# Shaping a helical minibinder against a SpoVG family protein

Target, a SpoVG family protein from Desulfurobacteriaceae: MNKKELERLPVRNIEVTEVKIYPFDTTGIGGNVKAVASIKLNDILEIKDIKIVYSNNGYFIQMPSKKTRTGEFVPVVNPLNKNLYLHIRRKILDAYKCAMRKYDEKINSGT

Starting minibinder, 68 residues: DEDFENAEEILIFAARLLMKVDDSPLSKRRKRRLYRRFRRANRALRRNGRRGMRLLRRFVREAIRELQ

Predicted starting complex, target first:
Amino acid sequence: MNKKELERLPVRNIEVTEVKIYPFDTTGIGGNVKAVASIKLNDILEIKDIKIVYSNNGYFIQMPSKKTRTGEFVPVVNPLNKNLYLHIRRKILDAYKCAMRKYDEKINSGT
Amino acid sequence: DEDFENAEEILIFAARLLMKVDDSPLSKRRKRRLYRRFRRANRALRRNGRRGMRLLRRFVREAIRELQ
Repeated sequence: MNKKELERLPVRNIEVTEVKIYPFDTTGIGGNVKAVASIKLNDILEIKDIKIVYSNNGYFIQMPSKKTRTGEFVPVVNPLNKNLYLHIRRKILDAYKCAMRKYDEKINSGT
Repeated sequence: DEDFENAEEILIFAARLLMKVDDSPLSKRRKRRLYRRFRRANRALRRNGRRGMRLLRRFVREAIRELQ
């Protein structure tokens, strides 16, 4: 490996360093998308437009995709390592659950 | 097609606008106001689809104008 062409970034491991959650309830309107999220990896890469989807097998995340002319969705961000996907999923779902707890608390307080 | 096909699609579009608002140079106060309006529209949509959609469309118009 050549030091110049392979100069390391200032990171040792990929970490989710920020998560933003925009939750909504689509149950009454016929949808399974529960939130839109964005994340930052090591504060140096941001991935937006991640969807949190509820399915028969529980919650999963859907990476940013574009819709083709034929109506198909093609992902534009692909975690190629299964552990990276699971790490991102865990961080997003933890943040989603926290956001939903705070939302429920505000409804009960009448604000 | 220029029409929104369903309420879910409009809601996702609105959330995307809120993400753009978050990245914008708008003041924190303006961002918080837009967040609150999105949440109100979302809550209203759960209980009253017509009122919820009216509030959501209002949020969308305001967010687009702010991002101009």

The site spans several strands of the target and a neighboring loop. Target Y22, F24, I29, V33 and V36 offer nonpolar surface, bordered by the charged K20, D25, E46, K48, D49, K51 and K67. Binder helix 1 lies across this surface, while helix 2 meets the stretch from target Y22 to D25.

All structures here are modeled, and the effects on binding are estimates that no experiment has tested. Each variant is made from the working design, the best so far, and compared with it. Mutations always refer to the binder.

## The surface around target Y22 and F24

Binder L18, in helix 1, rests against target Y22. What does L18F do?

Result: Predicted binding is much weaker, and L18 stays. The variant cannot be placed reliably on the target, so its contacts are unknown. A rigid ring may need more room than there is beside target Y22.

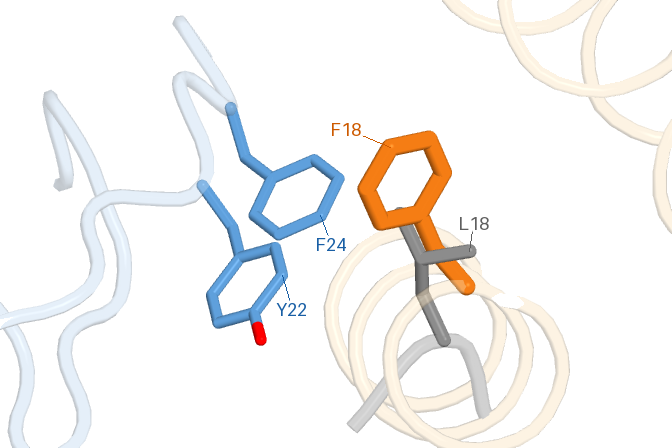
L18F beside target Y22 and F24, with the old side chain gray, the new one orange and target residues blue. Dashes in these pictures mark polar contacts in a single prediction; the text counts only contacts that most of the models share.

The methyl group of binder A15 touches target F24 and V36. How does A15I fare?

Result: It ranks worse and is set aside. No dependable binding arrangement emerges. Alanine probably lets helix 1 lie close to the target, where a branched side chain could hold it away.

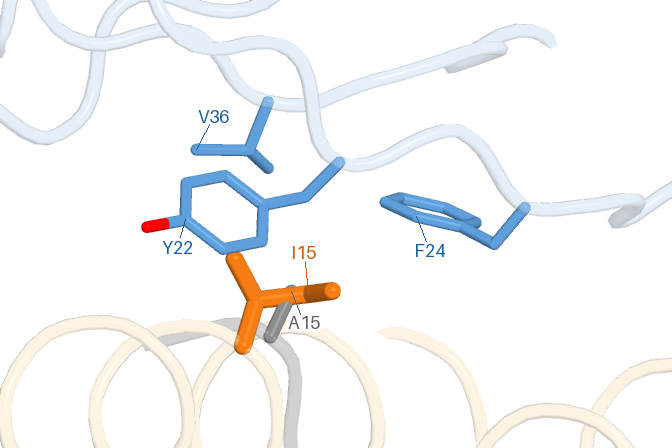
A15I with target Y22, F24 and V36.

In binder helix 2, Y35 touches target Y22, while N42 meets target F24 and hydrogen-bonds to the backbone of P23 and D25. Binder R43 grazes target Y103, and R46 forms a salt bridge with target D25. What follows from Y35M + N42Y + R43I + R46H?

Result: The predicted effect is strongly negative, and the set is dropped. The modeled complex is too uncertain to interpret. Losing polar contacts with the target loop is a plausible cost, but no single mutation can be blamed.

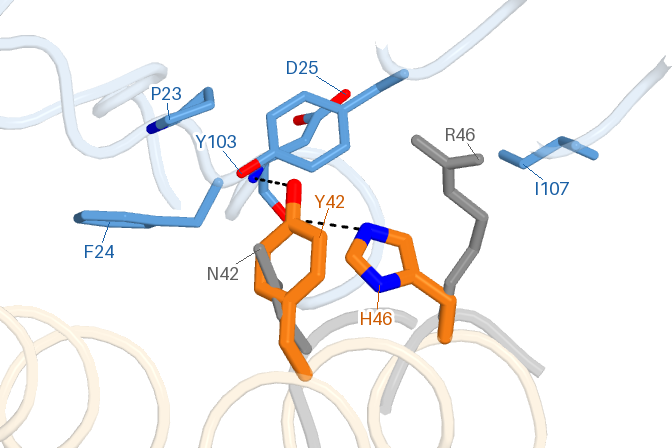
N42Y and R46H with target P23, F24, D25, Y103 and I107.

Binder E9, in helix 1, makes no consistent contact with the target. What is the effect of E9N?

Result: Predicted binding is essentially unchanged, so E9 remains. Asparagine finds no steady partner either, which may explain the tolerance. Elsewhere, binder D22 settles against target Y22, and binder M19 loses touch with target D49.

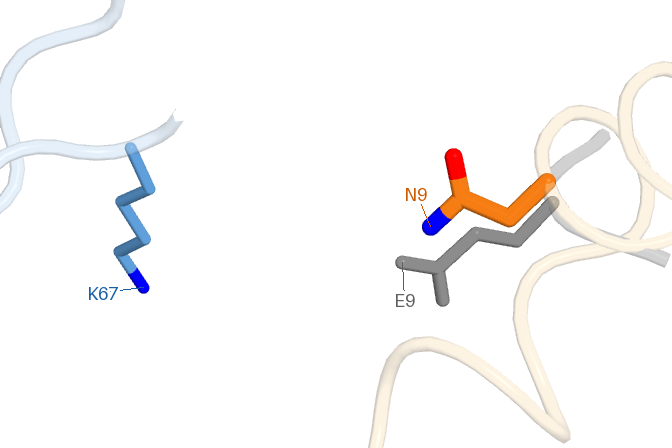
E9N with target K67.

Binder L11, also in helix 1, lies against target F24. How does L11W compare?

Result: Predicted binding is reduced, and leucine is retained. The variant's placement is uncertain. Tryptophan may be too large here, even though the opposing surface is aromatic.

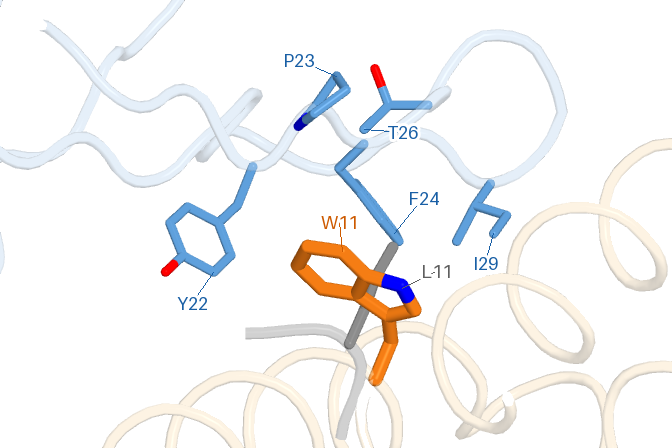
L11W with target Y22, P23, F24, T26 and I29.

Binder E9 has no steady partner, A15 touches target F24 and V36, D22 bonds to target K20 and Y22, and N42 engages target P23 through D25. What happens with E9D + A15F + D22Q + N42M?

Result: This variant ranks far worse and is discarded. It yields no trustworthy contacts. Crowding at position 15 would agree with A15I, but the charge of D22 and the hydrogen-bonding amide of N42 are removed too.

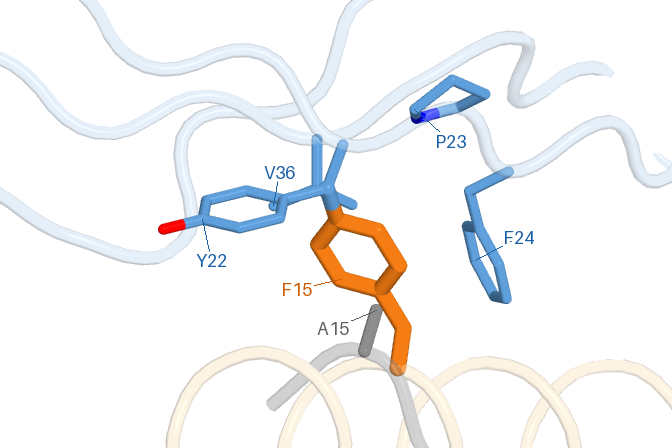
A15F with target Y22, P23, F24 and V36.

Binder E8 hydrogen-bonds to the backbone of target N32 and V33, and L18 touches target Y22. Binder M19 reaches across target Y22, V36, S38, K48 and D49, while D22 bonds to target K20 and Y22. How does E8N + L18Y + M19T + D22Y rank?

Result: It ranks far worse, leaving the starting sequence as the working design. The model cannot settle on a binding position. The ring at position 18 recalls L18F, though any of these mutations could contribute.

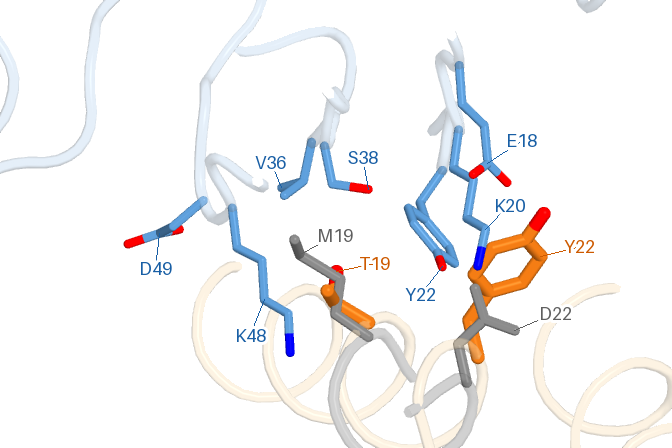
M19T and D22Y, laid onto the earlier design's pose, with target E18, K20, Y22, V36, S38, K48 and D49.

## Helix 2 and the target backbone at P23

Binder Y35 leans on target Y22. What does Y35E do?

Result: Predicted binding is improved, and Y35E enters the working design. E35 has no persistent target contact. However, binder D22 now lies against target Y22, binder D23 gains a salt bridge with target K20, and binder R39 hydrogen-bonds to the backbone of target P23. The benefit seems indirect: removing the ring may let other residues fit better.

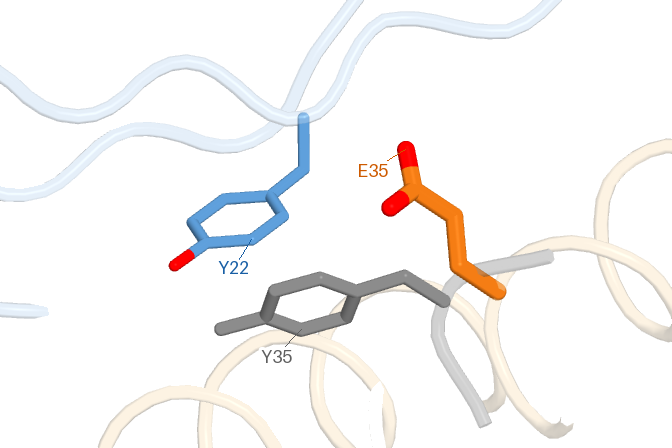
Y35E with target Y22.

With binder R39 now hydrogen-bonded to the backbone of target P23, what is the effect of R39H?

Result: The predicted effect is negative, so R39 is kept. Histidine touches target Y103 instead, and binder N42 no longer rests against target D25. The shorter side chain probably cannot reach the backbone as arginine does.

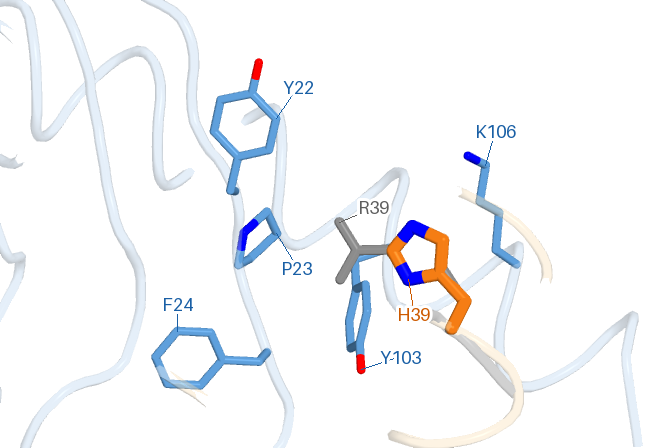
R39H with target Y22, P23, F24, Y103 and K106.

Binder F38 sits against target F24. What comes of adding a hydroxyl through F38Y?

Result: Predicted binding is sharply reduced, and F38 stays. Tyrosine trades the contact with target F24 for a hydrogen bond to the P23 backbone. Binder L11 gains contact with target I29, but binder D22 and D23 lose their salt bridges to target K20. Accommodating the hydroxyl appears to disturb more than the new bond repays.

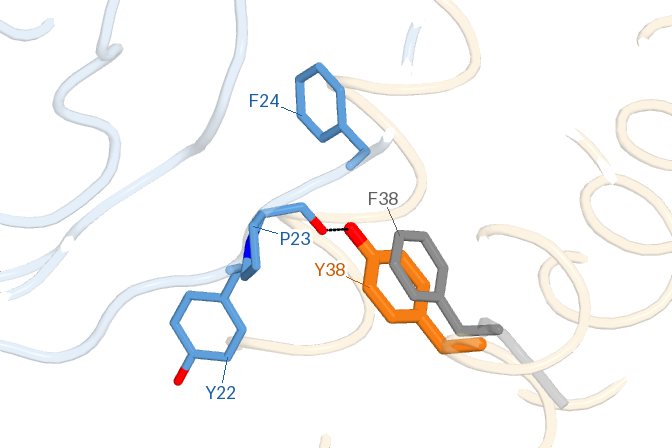
F38Y with target Y22, P23 and F24.

## Helix 1 and the charged strands

Binder M19 now contacts target Y22, V36, A37, S38 and K48. How does M19S fare?

Result: Predicted binding is stronger, and M19S is carried forward. Serine keeps the contact with target Y22 and hydrogen-bonds to K48, giving up the other packing. A small polar group may suit this charged border better than a long nonpolar one.

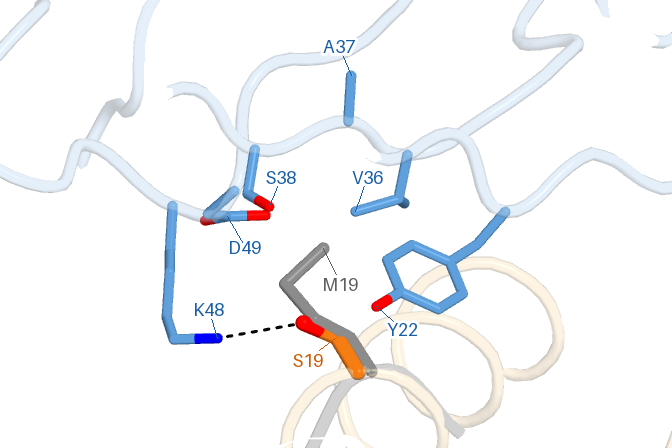
M19S with target Y22, V36, A37, S38, K48 and D49.

Binder D23 forms salt bridges with target K20 and K48 and lies near the like-charged target E46. What follows from D23P?

Result: The variant ranks far worse and is not kept. Proline makes no steady target contact, and the binder shifts. New salt bridges join binder E5 to target K67 and binder E8 to target K51, while contacts with target I29, G31 and N32 are lost. Both the missing charge and proline's tendency to distort helices may matter.

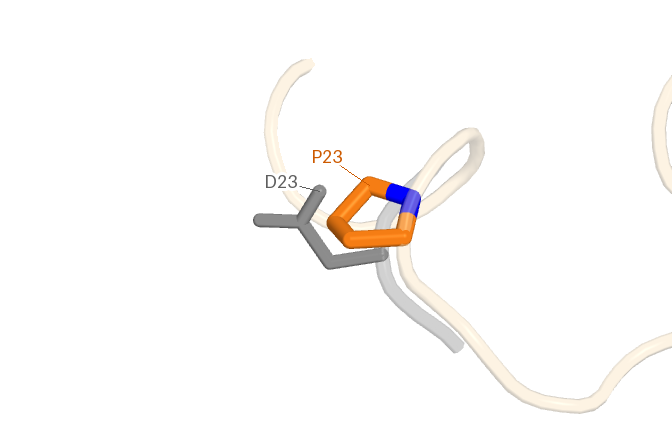
D23P, with the old binder laid onto the new pose and no target residue close enough to draw.

Binder R16 touches target V36 and forms a salt bridge with target D49. The binder's own K20 (helix 1), K28 (helix 2) and M53 (helix 3) have no regular target partners. What does R16Q + K20R + K28R + M53E do?

Result: The predicted effect is positive, and all four join the working design. Q16 still touches target V36 and D49, while R20 takes over the D49 salt bridge and lies against target K48. R28 and E53 make no steady target contact, but binder E5 and E9 gain salt bridges with target K67. Moving the partner of D49 one helical turn may help, though no variant isolates that change.

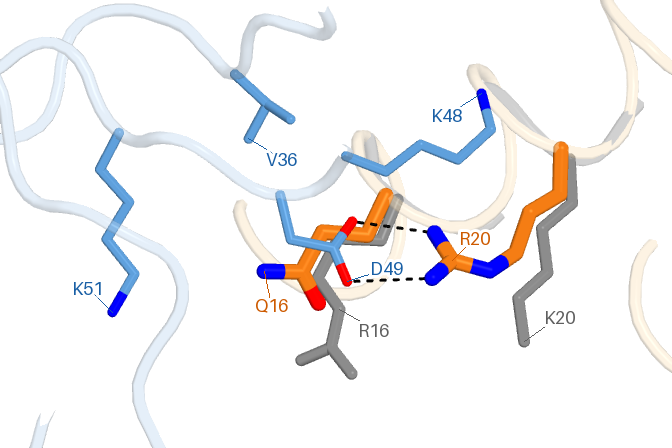
R16Q and K20R with target V36, K48, D49 and K51.

Binder S19 touches target Y22 and hydrogen-bonds to target K48. How does S19E compare?

Result: Predicted binding is weaker, so serine remains. Glutamate touches target Y22 and K48 and hydrogen-bonds to S38, but brings its charge close to target E46 and D49. The salt bridges to target K67 also disappear. Repulsion from the acidic neighbors is a likely cause.

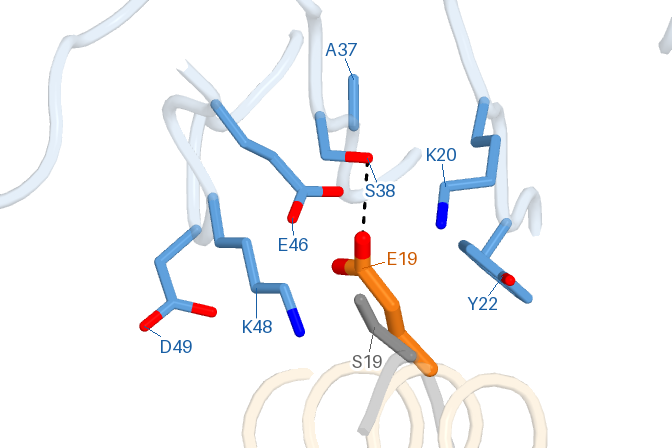
S19E with target K20, Y22, A37, S38, E46, K48 and D49.

Binder Q16 touches target V36 and D49. Salt bridges link binder R20 to target D49, binder D22 to target K20, and binder D23 to target K20 and K48. What happens with Q16R + R20E + D22E + D23S?

Result: Predicted binding is greatly reduced, and the working design stands. E20 pairs with target K48 and S23 hydrogen-bonds to it, but R16 merely touches target D49, as E22 does target Y22. Losing the salt bridges to target K20 and D49 probably outweighs the gains, although the individual effects cannot be separated.

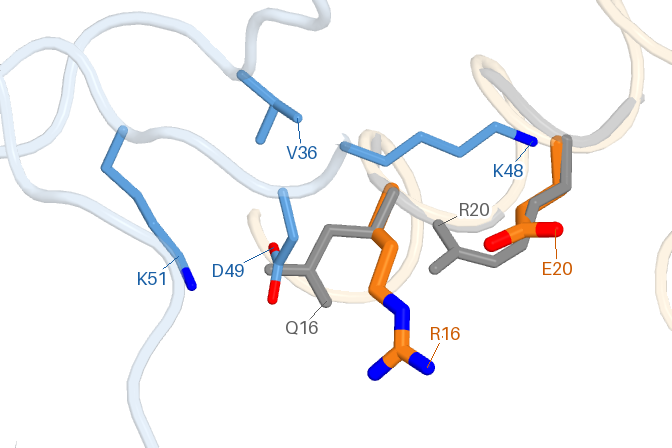
Q16R and R20E with target V36, K48, D49 and K51.

## The target loop at I29

Binder L45, in helix 2, contacts target I29. What is the effect of L45Y?

Result: The variant ranks about the same, and L45 is retained. Tyrosine still meets target I29, while binder R46 moves its packing from target D25 to T27. This edge seems to have room for a ring without rewarding it.

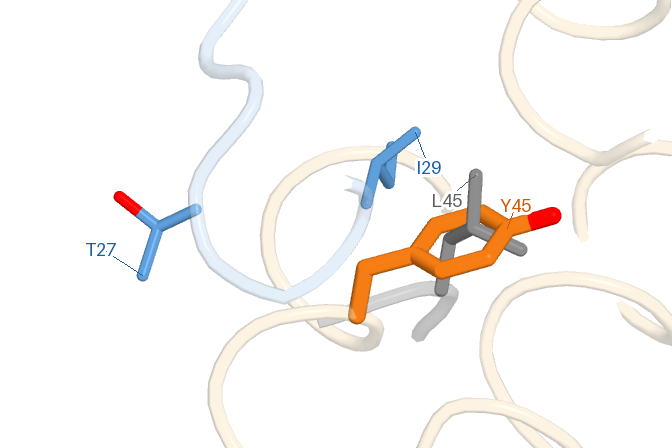
L45Y with target T27 and I29.

## The whole interface

The best design carries R16Q + M19S + K20R + K28R + Y35E + M53E. Its predicted binding is much stronger than that of the starting design, and its interface is modeled with confidence.

Final sequence: DEDFENAEEILIFAAQLLSRVDDSPLSRRRKRRLERRFRRANRALRRNGRRGERLLRRFVREAIRELQ

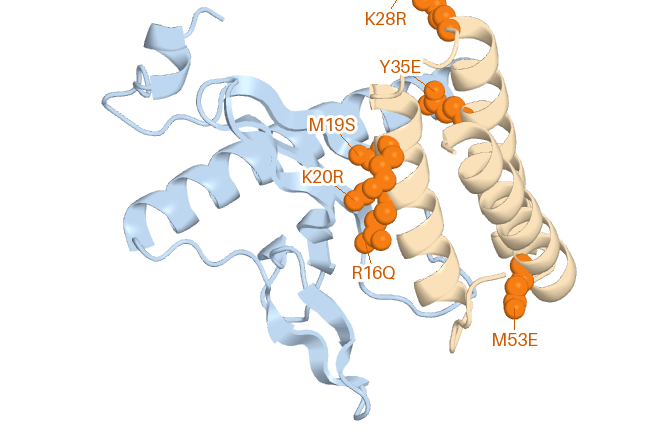
The final complex, with the target pale blue, the binder pale orange and side chains that differ from the start as orange spheres.

The predictions favor a closely fitted nonpolar center over target Y22, F24 and V36: leucines at binder positions 11 and 18, a small alanine at 15 and phenylalanine at 38. Around it they favor a small hydrogen-bonding residue at 19, aspartates at 22 and 23 facing the target's lysines, and a long arginine at 39 reaching the target backbone. Glutamate is preferred to tyrosine at 35. Binder Q16 and R20 are supported only as part of a group, and the loop contacts of binder E8, N42 and R46 persist without having been tested singly.

The changes to avoid, on these predictions, are extra bulk at binder positions 11, 15 or 18, a hydroxyl on the ring at 38, proline at 23, and a negative charge at 19 beside target E46 and D49.